# Mutating a minibinder against a bacterial helix-turn-helix regulator

The target was a bacterial helix-turn-helix transcriptional regulator.

Target sequence: MSKPIPRECSIADALDLVGERWTLLVVRELSHGVRRFDQIVRNTGTSRDILTVRLRKLEAVGAVRRELYSTRPPRYEYHLTPAGAELCDVLITLMQWGDKHLNPEDPPLRWQHSCGNTLEPEVVCRHCGEKAREGAHSPSGRGALTEPVRVGES

Starting binder sequence: PYFFSDYLTDEQLEKLMSYYRKNILGIDDEELDDDDDEIVYGINIDDFFAWLKEQGVDEDFLDRILQ

The two are predicted to dock like this:
Amino acid sequence: MSKPIPRECSIADALDLVGERWTLLVVRELSHGVRRFDQIVRNTGTSRDILTVRLRKLEAVGAVRRELYSTRPPRYEYHLTPAGAELCDVLITLMQWGDKHLNPEDPPLRWQHSCGNTLEPEVVCRHCGEKAREGAHSPSGRGALTEPVRVGES
Amino acid sequence: PYFFSDYLTDEQLEKLMSYYRKNILGIDDEELDDDDDEIVYGINIDDFFAWLKEQGVDEDFLDRILQ
């Protein structure tokens, strides 16, 4: 009897990149404007060899680019690309979940937003403004189940 | 595709990179500048992964190198 094939999922594909230890913390540092290798090592606590591997993988998928800032010896600064910057929305949402469920009494970090309020992100459908979780239904494509599903109701 | 980090633990990668630095490139760890970035830290990572691919990473190879 053959084993079932795992359901195809873009979340699983994303986790092959961002699910490795340290990778999202590297993205966090870059999003805060930390761009130098040794500063990223210090702020994340990862090893230099592992940081090298993480940055190369992020670069290879187009989430990070590097830029020469010194020639003798050659030294690079690292930057999020537009694709990599989209991971900041994931980080902000993840932080909100962690603040609410893991640090409810004293969240370690707050951001202000240009609207004048403390940042409170929400994932919505751009067509109607309804919360994405509350209105999503009827998945389709090769990763879909054969029965109707609503996010958050099942 | 050859992101061997998908198949290796961080500990295995660190040991393989140390092995490569010392035995393939001939670089002593004590000669490295702690402030170096990826390129100056003694390894071109693309060359490292190409070398790793040429070795045919399997259980026998890992047992030999990481002992």

None of these binders was made or assayed; all structures and effects on binding are computed predictions.

## D10M

The D10M mutant, altered in the binder's first helix, was a far poorer predicted binder than the starting sequence. D10 had rested against target I50 and formed a salt bridge with target R54. With methionine there, the binder could not be placed reliably on the target. Removing the charge that complemented R54 was a plausible cause, and the starting design remained the parent sequence.

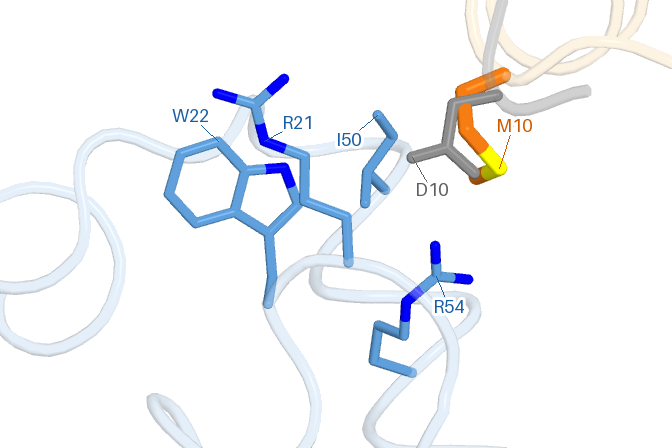
Binder D10M near target R21, W22, I50 and R54, with the old side chain in gray, the new one in orange and target residues in blue. Here and below, any dashes link polar atoms that lie close in one sampled model; the text counts only contacts that most of the models share.

## M17Y+V40T

Combining M17Y in the first helix with V40T in the second gave a mutant that scored far below the parent sequence. Binder M17 had lain against target D49 and V53, whereas V40 had only grazed target P74. No dependable model of the new complex emerged. A rigid tyrosine may have fitted badly where flexible methionine had sat, but the two mutations were not separated. Both were dropped.

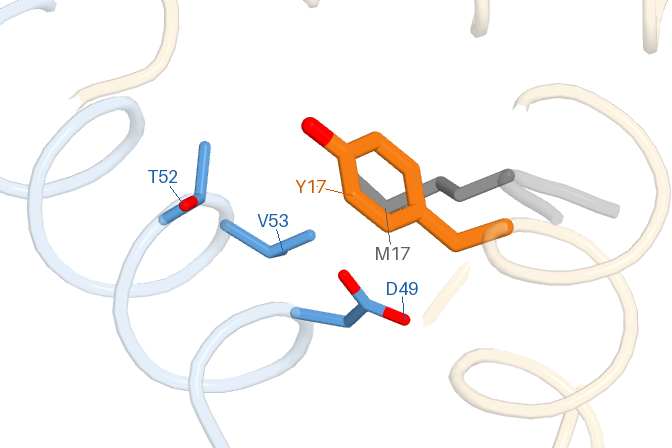
Binder M17Y beside target D49, T52 and V53.

## Y2E+E11D

Y2E, in the N-terminal loop, and E11D, in the first helix, were together expected to enhance affinity greatly. Neither position made a lasting contact with the target before or after. Nearby, binder P1 came to rest on target A60, while binder D6 lost both its salt bridge to target K57 and its closeness to the like-charged target E20. Relief of that repulsion may have helped, although the contacts did not readily explain so large a gain. The double mutant became the parent sequence.

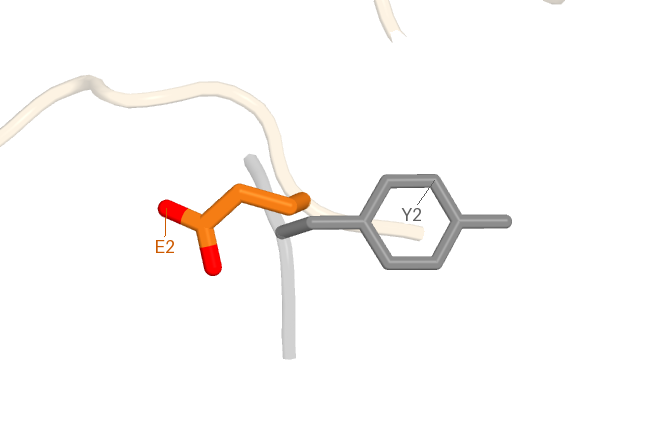
Binder Y2E, with no target residue near enough to be drawn.

## E38V

E38V, in the second helix, left predicted binding about unchanged. The glutamate had touched target T52, paired with target R66 and hydrogen-bonded to target Y78. Valine instead leaned on target F37 and R48. The new packing apparently made up for the lost polar interactions, which are often worth little when water competes for them. The mutation was not kept.

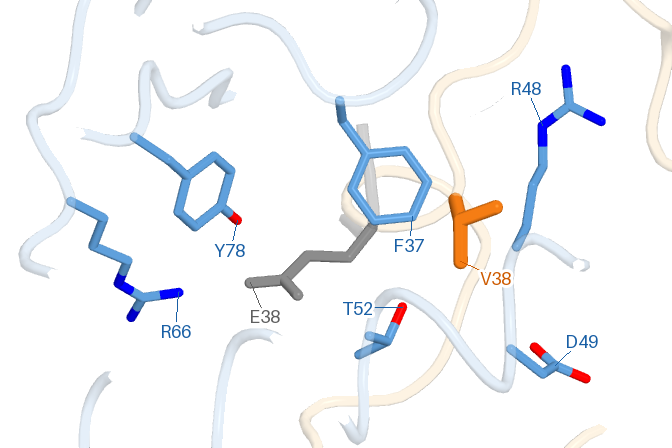
Binder E38V among target F37, R48, T52, R66 and Y78.

## I43N

The second-helix mutant I43N was superior to the parent sequence by the score. Isoleucine had made no consistent contact, and asparagine only brushed target R66, P74 and Y76.

Larger changes occurred earlier in the helix. Binder D37 left target R75 to lie against target R48 and form a salt bridge with it, while binder D34 lost its backbone hydrogen bond to R48. Binder E38 gave up its salt bridge to target R66 and met target F37. The benefit therefore seemed indirect, perhaps a reseating of the helix. I43N was carried forward.

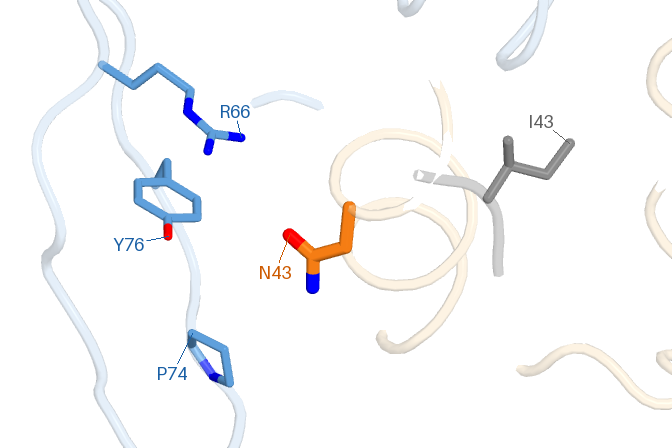
Binder I43N near target R66, P74 and Y76, with the old binder superimposed on the new pose.

## R21Y+I39F

R21Y+I39F, with one mutation in each of the two helices, was predicted to diminish binding severely. Binder R21 had formed a salt bridge with target D49, and I39 had sat against target P73. The mutant's placement was too uncertain for new contacts to be assigned. Tyrosine could not supply the positive charge that suited D49, a likely cost, though the phenylalanine may also have contributed. The pair was discarded.

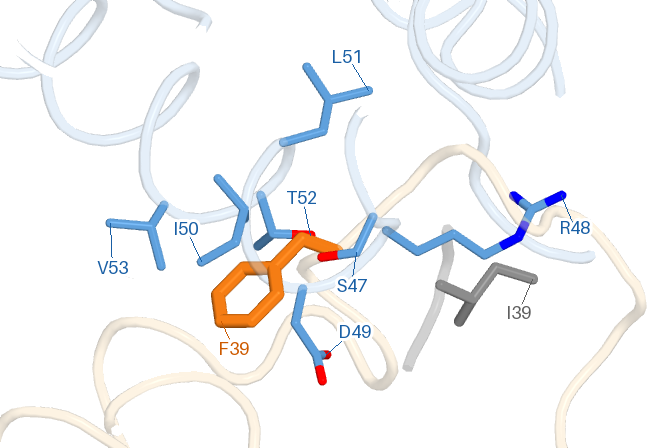
Binder I39F, with the mutant overlaid on the parent's pose and target residues S47 through V53 drawn.

## E14I

E14I, in the first helix, scored about level with the parent sequence. Glutamate had hydrogen-bonded to target S47 and touched target I50; isoleucine retained only the I50 contact. A better hydrophobic match probably offset the missing hydrogen bond. The parent sequence was retained.

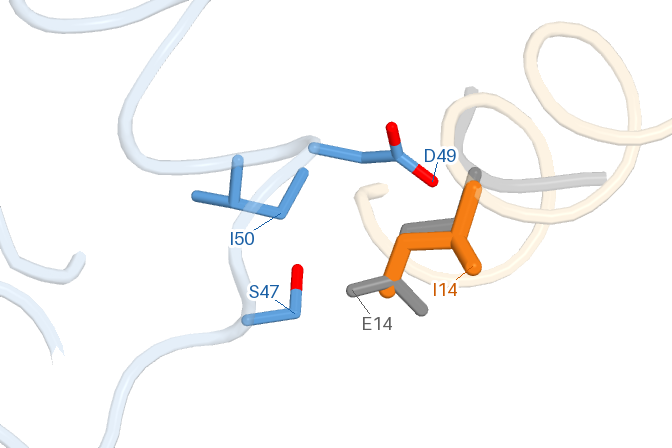
Binder E14I beside target S47, D49 and I50.

## I39Y

The I39Y mutant was neither a better nor a poorer predicted binder. From the second helix, isoleucine had contacted target P73, and tyrosine reached both P73 and P74. Aromatic rings often stack well against proline, but here the broader contact brought no evident advantage, and it was not adopted. Tolerance of this ring did suggest that R21Y had been the more damaging part of R21Y+I39F.

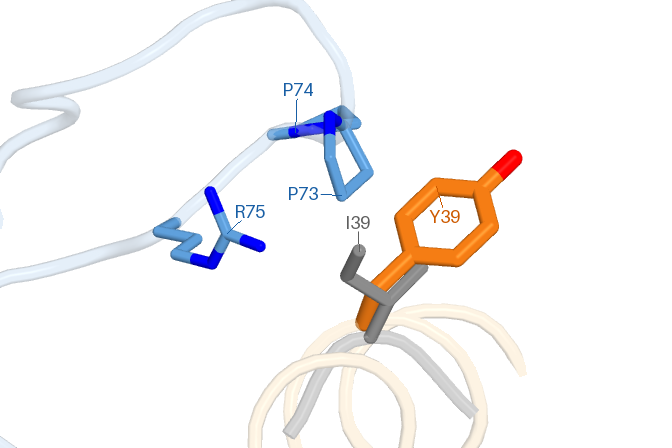
Binder I39Y next to target P73, P74 and R75.

## E14I+I39Y

Together, E14I and I39Y were expected to leave affinity much as it was. Each behaved as it had alone: binder I14 kept the contact with target I50 without the hydrogen bond to S47, and binder Y39 spanned target P73 and P74. The two neutral mutations showed no sign of cooperating, and the parent sequence stood.

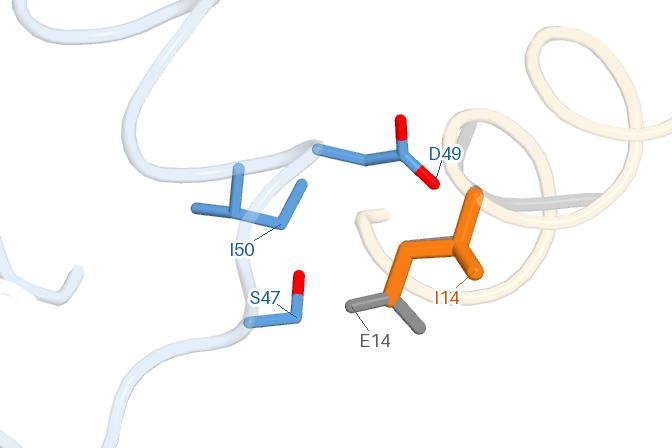
The E14I site of binder E14I+I39Y, with target S47, D49 and I50.

## E14I+G42V

Pairing E14I with G42V, in the second helix, produced a better predicted binder. I14 again lay against target I50. Binder G42 had scarcely reached target T52 and R66, whereas valine settled against the ring of target F37. Binder E38 meanwhile lost a hydrogen bond to the backbone of target Y76 and came near the like-charged target D38.

Because E14I alone had been neutral in the same parent sequence, the gain pointed to G42V, at least alongside I14. Valine presumably supplied a nonpolar surface that glycine lacked, and it may also have made the helix less flexible. Both mutations entered the parent sequence.

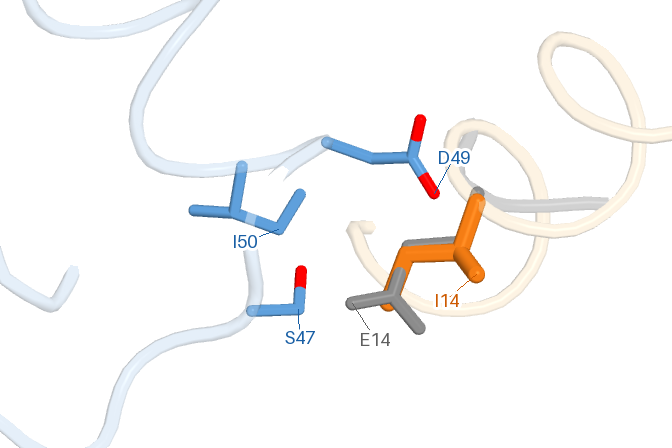
The E14I site of binder E14I+G42V, with target S47, D49 and I50.

## S5V+A50K

S5V+A50K was inferior to the new parent sequence by the score. In the binder's N-terminal loop, S5 had hydrogen-bonded to target E20 and K57, but valine made only glancing contact with K57. Binder position 50, in the second helix, had no regular partner as either alanine or lysine. Loss of the serine hydroxyl, which can both donate and accept hydrogen bonds, was the simpler explanation, although an effect of A50K was not excluded. Neither was kept.

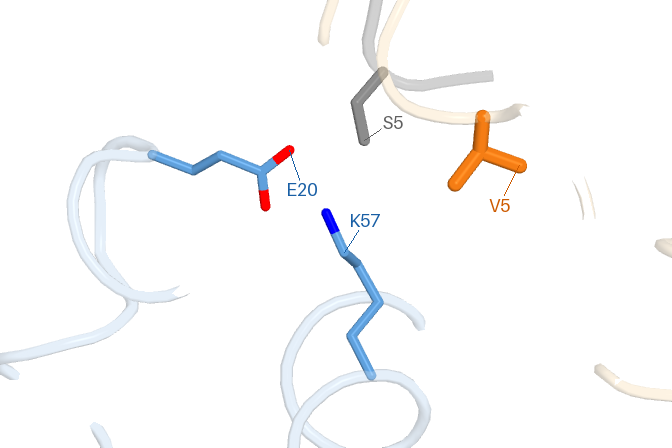
Binder S5V near target E20 and K57.

## M17S+E38F

M17S+E38F was expected to reduce affinity sharply. At binder position 17, serine still touched target D49 but no longer reached V53. At position 38, phenylalanine kept the contact with target F37, added target Y76 and Y78, and removed the like-charge pairing with target D38.

Elsewhere, binder I14 gained target S47, but binder Y41 lost target T52, and binder I45 and D46 ceased to pack against target R56. The small serine may have left a gap, or the large ring may have displaced the second helix. In either case, additional aromatic contacts did not ensure a better interface, and the mutant was rejected.

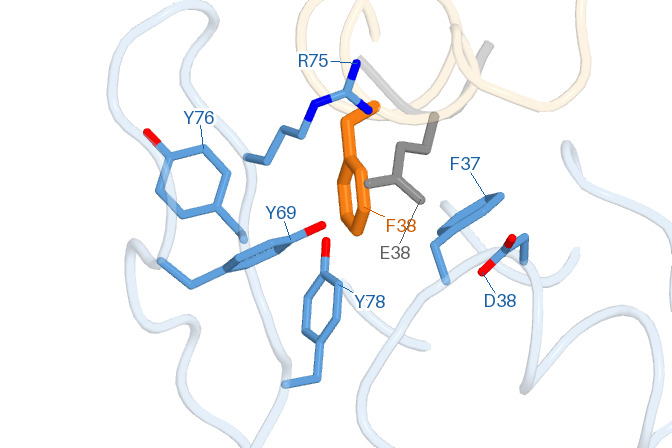
Binder E38F among target F37, D38, Y76 and Y78.

## D36Q+E38H

The second-helix pair D36Q+E38H scored far below the parent sequence. Binder position 36 had no persistent contact in either form. H38 left target F37 and D38, lay against target R75 and hydrogen-bonded to the backbone of target Y76.

Distant contacts changed too. Binder D6 returned to target K57 and the like-charged E20, and binder S5 lost its hydrogen bond to K57. Binder M17 and Y41 parted from target V53 and T52, respectively. This pattern suggested a shift of the whole binder, which could not be assigned to either mutation alone. Both were set aside.

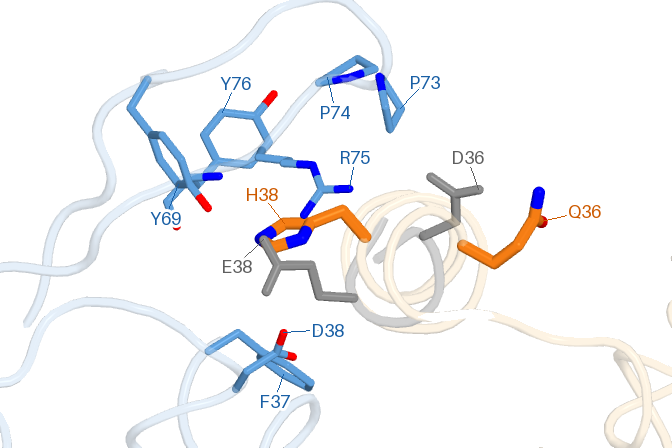
Binder E38H and D36Q, with target F37, D38, P73, P74, R75 and Y76.

## R21T+D36M

The R21T+D36M mutant was a poorer predicted binder and was not retained. Threonine lost the salt bridge from binder position 21 to target D49, while M36, like the aspartate before it, found no stable partner.

Binder M17 slipped off target V53, and binder D37 lost its salt bridge to target R48. Binder D35 exchanged a backbone hydrogen bond with target R75 for a salt bridge, and binder I14 and D34 picked up target D49 and R48, respectively. These gains apparently fell short of replacing what was lost.

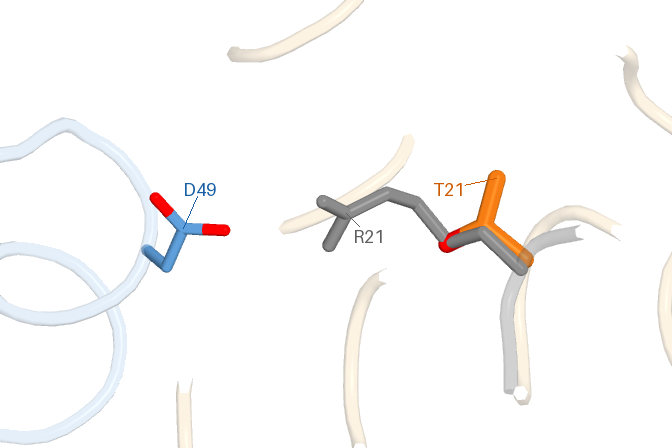
Binder R21T and target D49.

## R21Q

R21Q alone was predicted to diminish binding greatly. Glutamine, long and polar but uncharged, kept no steady hold on the target, so the salt bridge to target D49 disappeared. As in R21T+D36M, binder I14 moved against D49 and binder M17 lost target V53. This single mutation gave the clearest indication that the arginine helped to position the first helix. R21 stayed in the parent sequence.

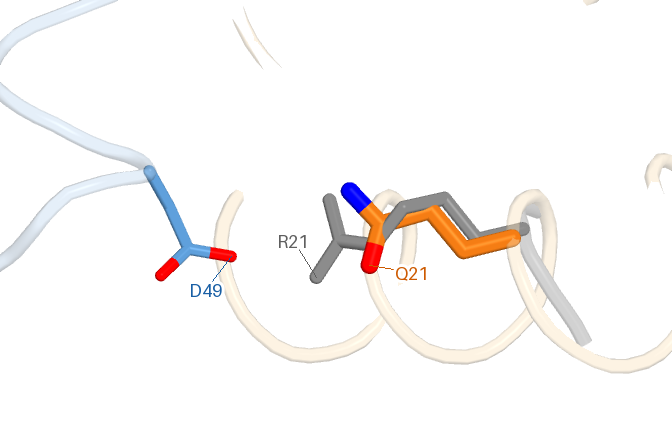
Binder R21Q and target D49.

## D10L

D10L, in the first helix, was far inferior by the score and was rejected. Leucine contacted target V53, in place of the aspartate's packing against target I50 and salt bridge with R54. Binder S5 lost its hydrogen bonds to target E20 and K57, and binder Y41 moved from target T52 to F37. Binder I14 and M17 gained target D49 and T52, respectively. Taken with D10M, the result implied that a hydrophobic side chain could not stand in for the charge opposite R54.

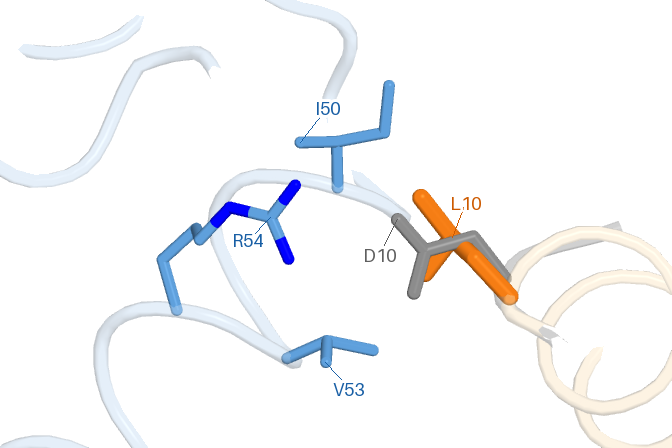
Binder D10L near target I50, V53 and R54, with the old binder superimposed on the new pose.

## The resulting design

The best design was the one obtained with E14I+G42V, which carried Y2E+E11D+E14I+G42V+I43N in all. It was a far better predicted binder than the starting sequence, and its interface was modelled with confidence.

Final binder sequence: PEFFSDYLTDDQLIKLMSYYRKNILGIDDEELDDDDDEIVYVNNIDDFFAWLKEQGVDEDFLDRILQ

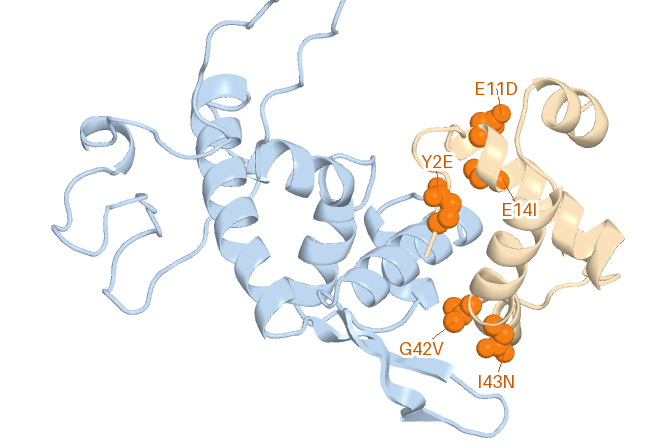
The whole final complex, with the target in pale blue, the binder in pale orange and side chains that differ from the start as orange spheres.

## What the predictions favored

The predictions favored a first helix held by opposite charges: an acid at binder position 10 facing target R54, and an arginine at 21 facing target D49. Every mutant that removed either charge scored below its parent, usually far below. Between them, binder M17 supplied a flexible nonpolar side chain for target V53, although its replacements were tried only in double mutants. Binder position 14 accepted glutamate or isoleucine against target I50.

In the binder's N-terminal loop, a small hydrogen-bonding residue at 5 appeared to suit target E20 and K57, while P1 and F3 covered the surface around target A60. Binder E2 and D11 were favored as a pair despite making no steady contact themselves.

In the second helix, the favored residues were a valine at 42 against target F37 and an asparagine at 43 on the rim of the interface. Binder D37 and D46 paired with target R48 and R56, and binder Y41, I45 and F49 covered the region around target T52 and V53, though none of these binder residues was varied. Binder position 39 tolerated isoleucine or tyrosine beside target P73.

The changes most clearly to avoid were uncharged residues at binder positions 10 and 21. On the weaker evidence of double mutants, the predictions also disfavored valine at 5, serine or tyrosine at 17, and aromatic rings at 38, where valine had been tolerated in an earlier parent sequence.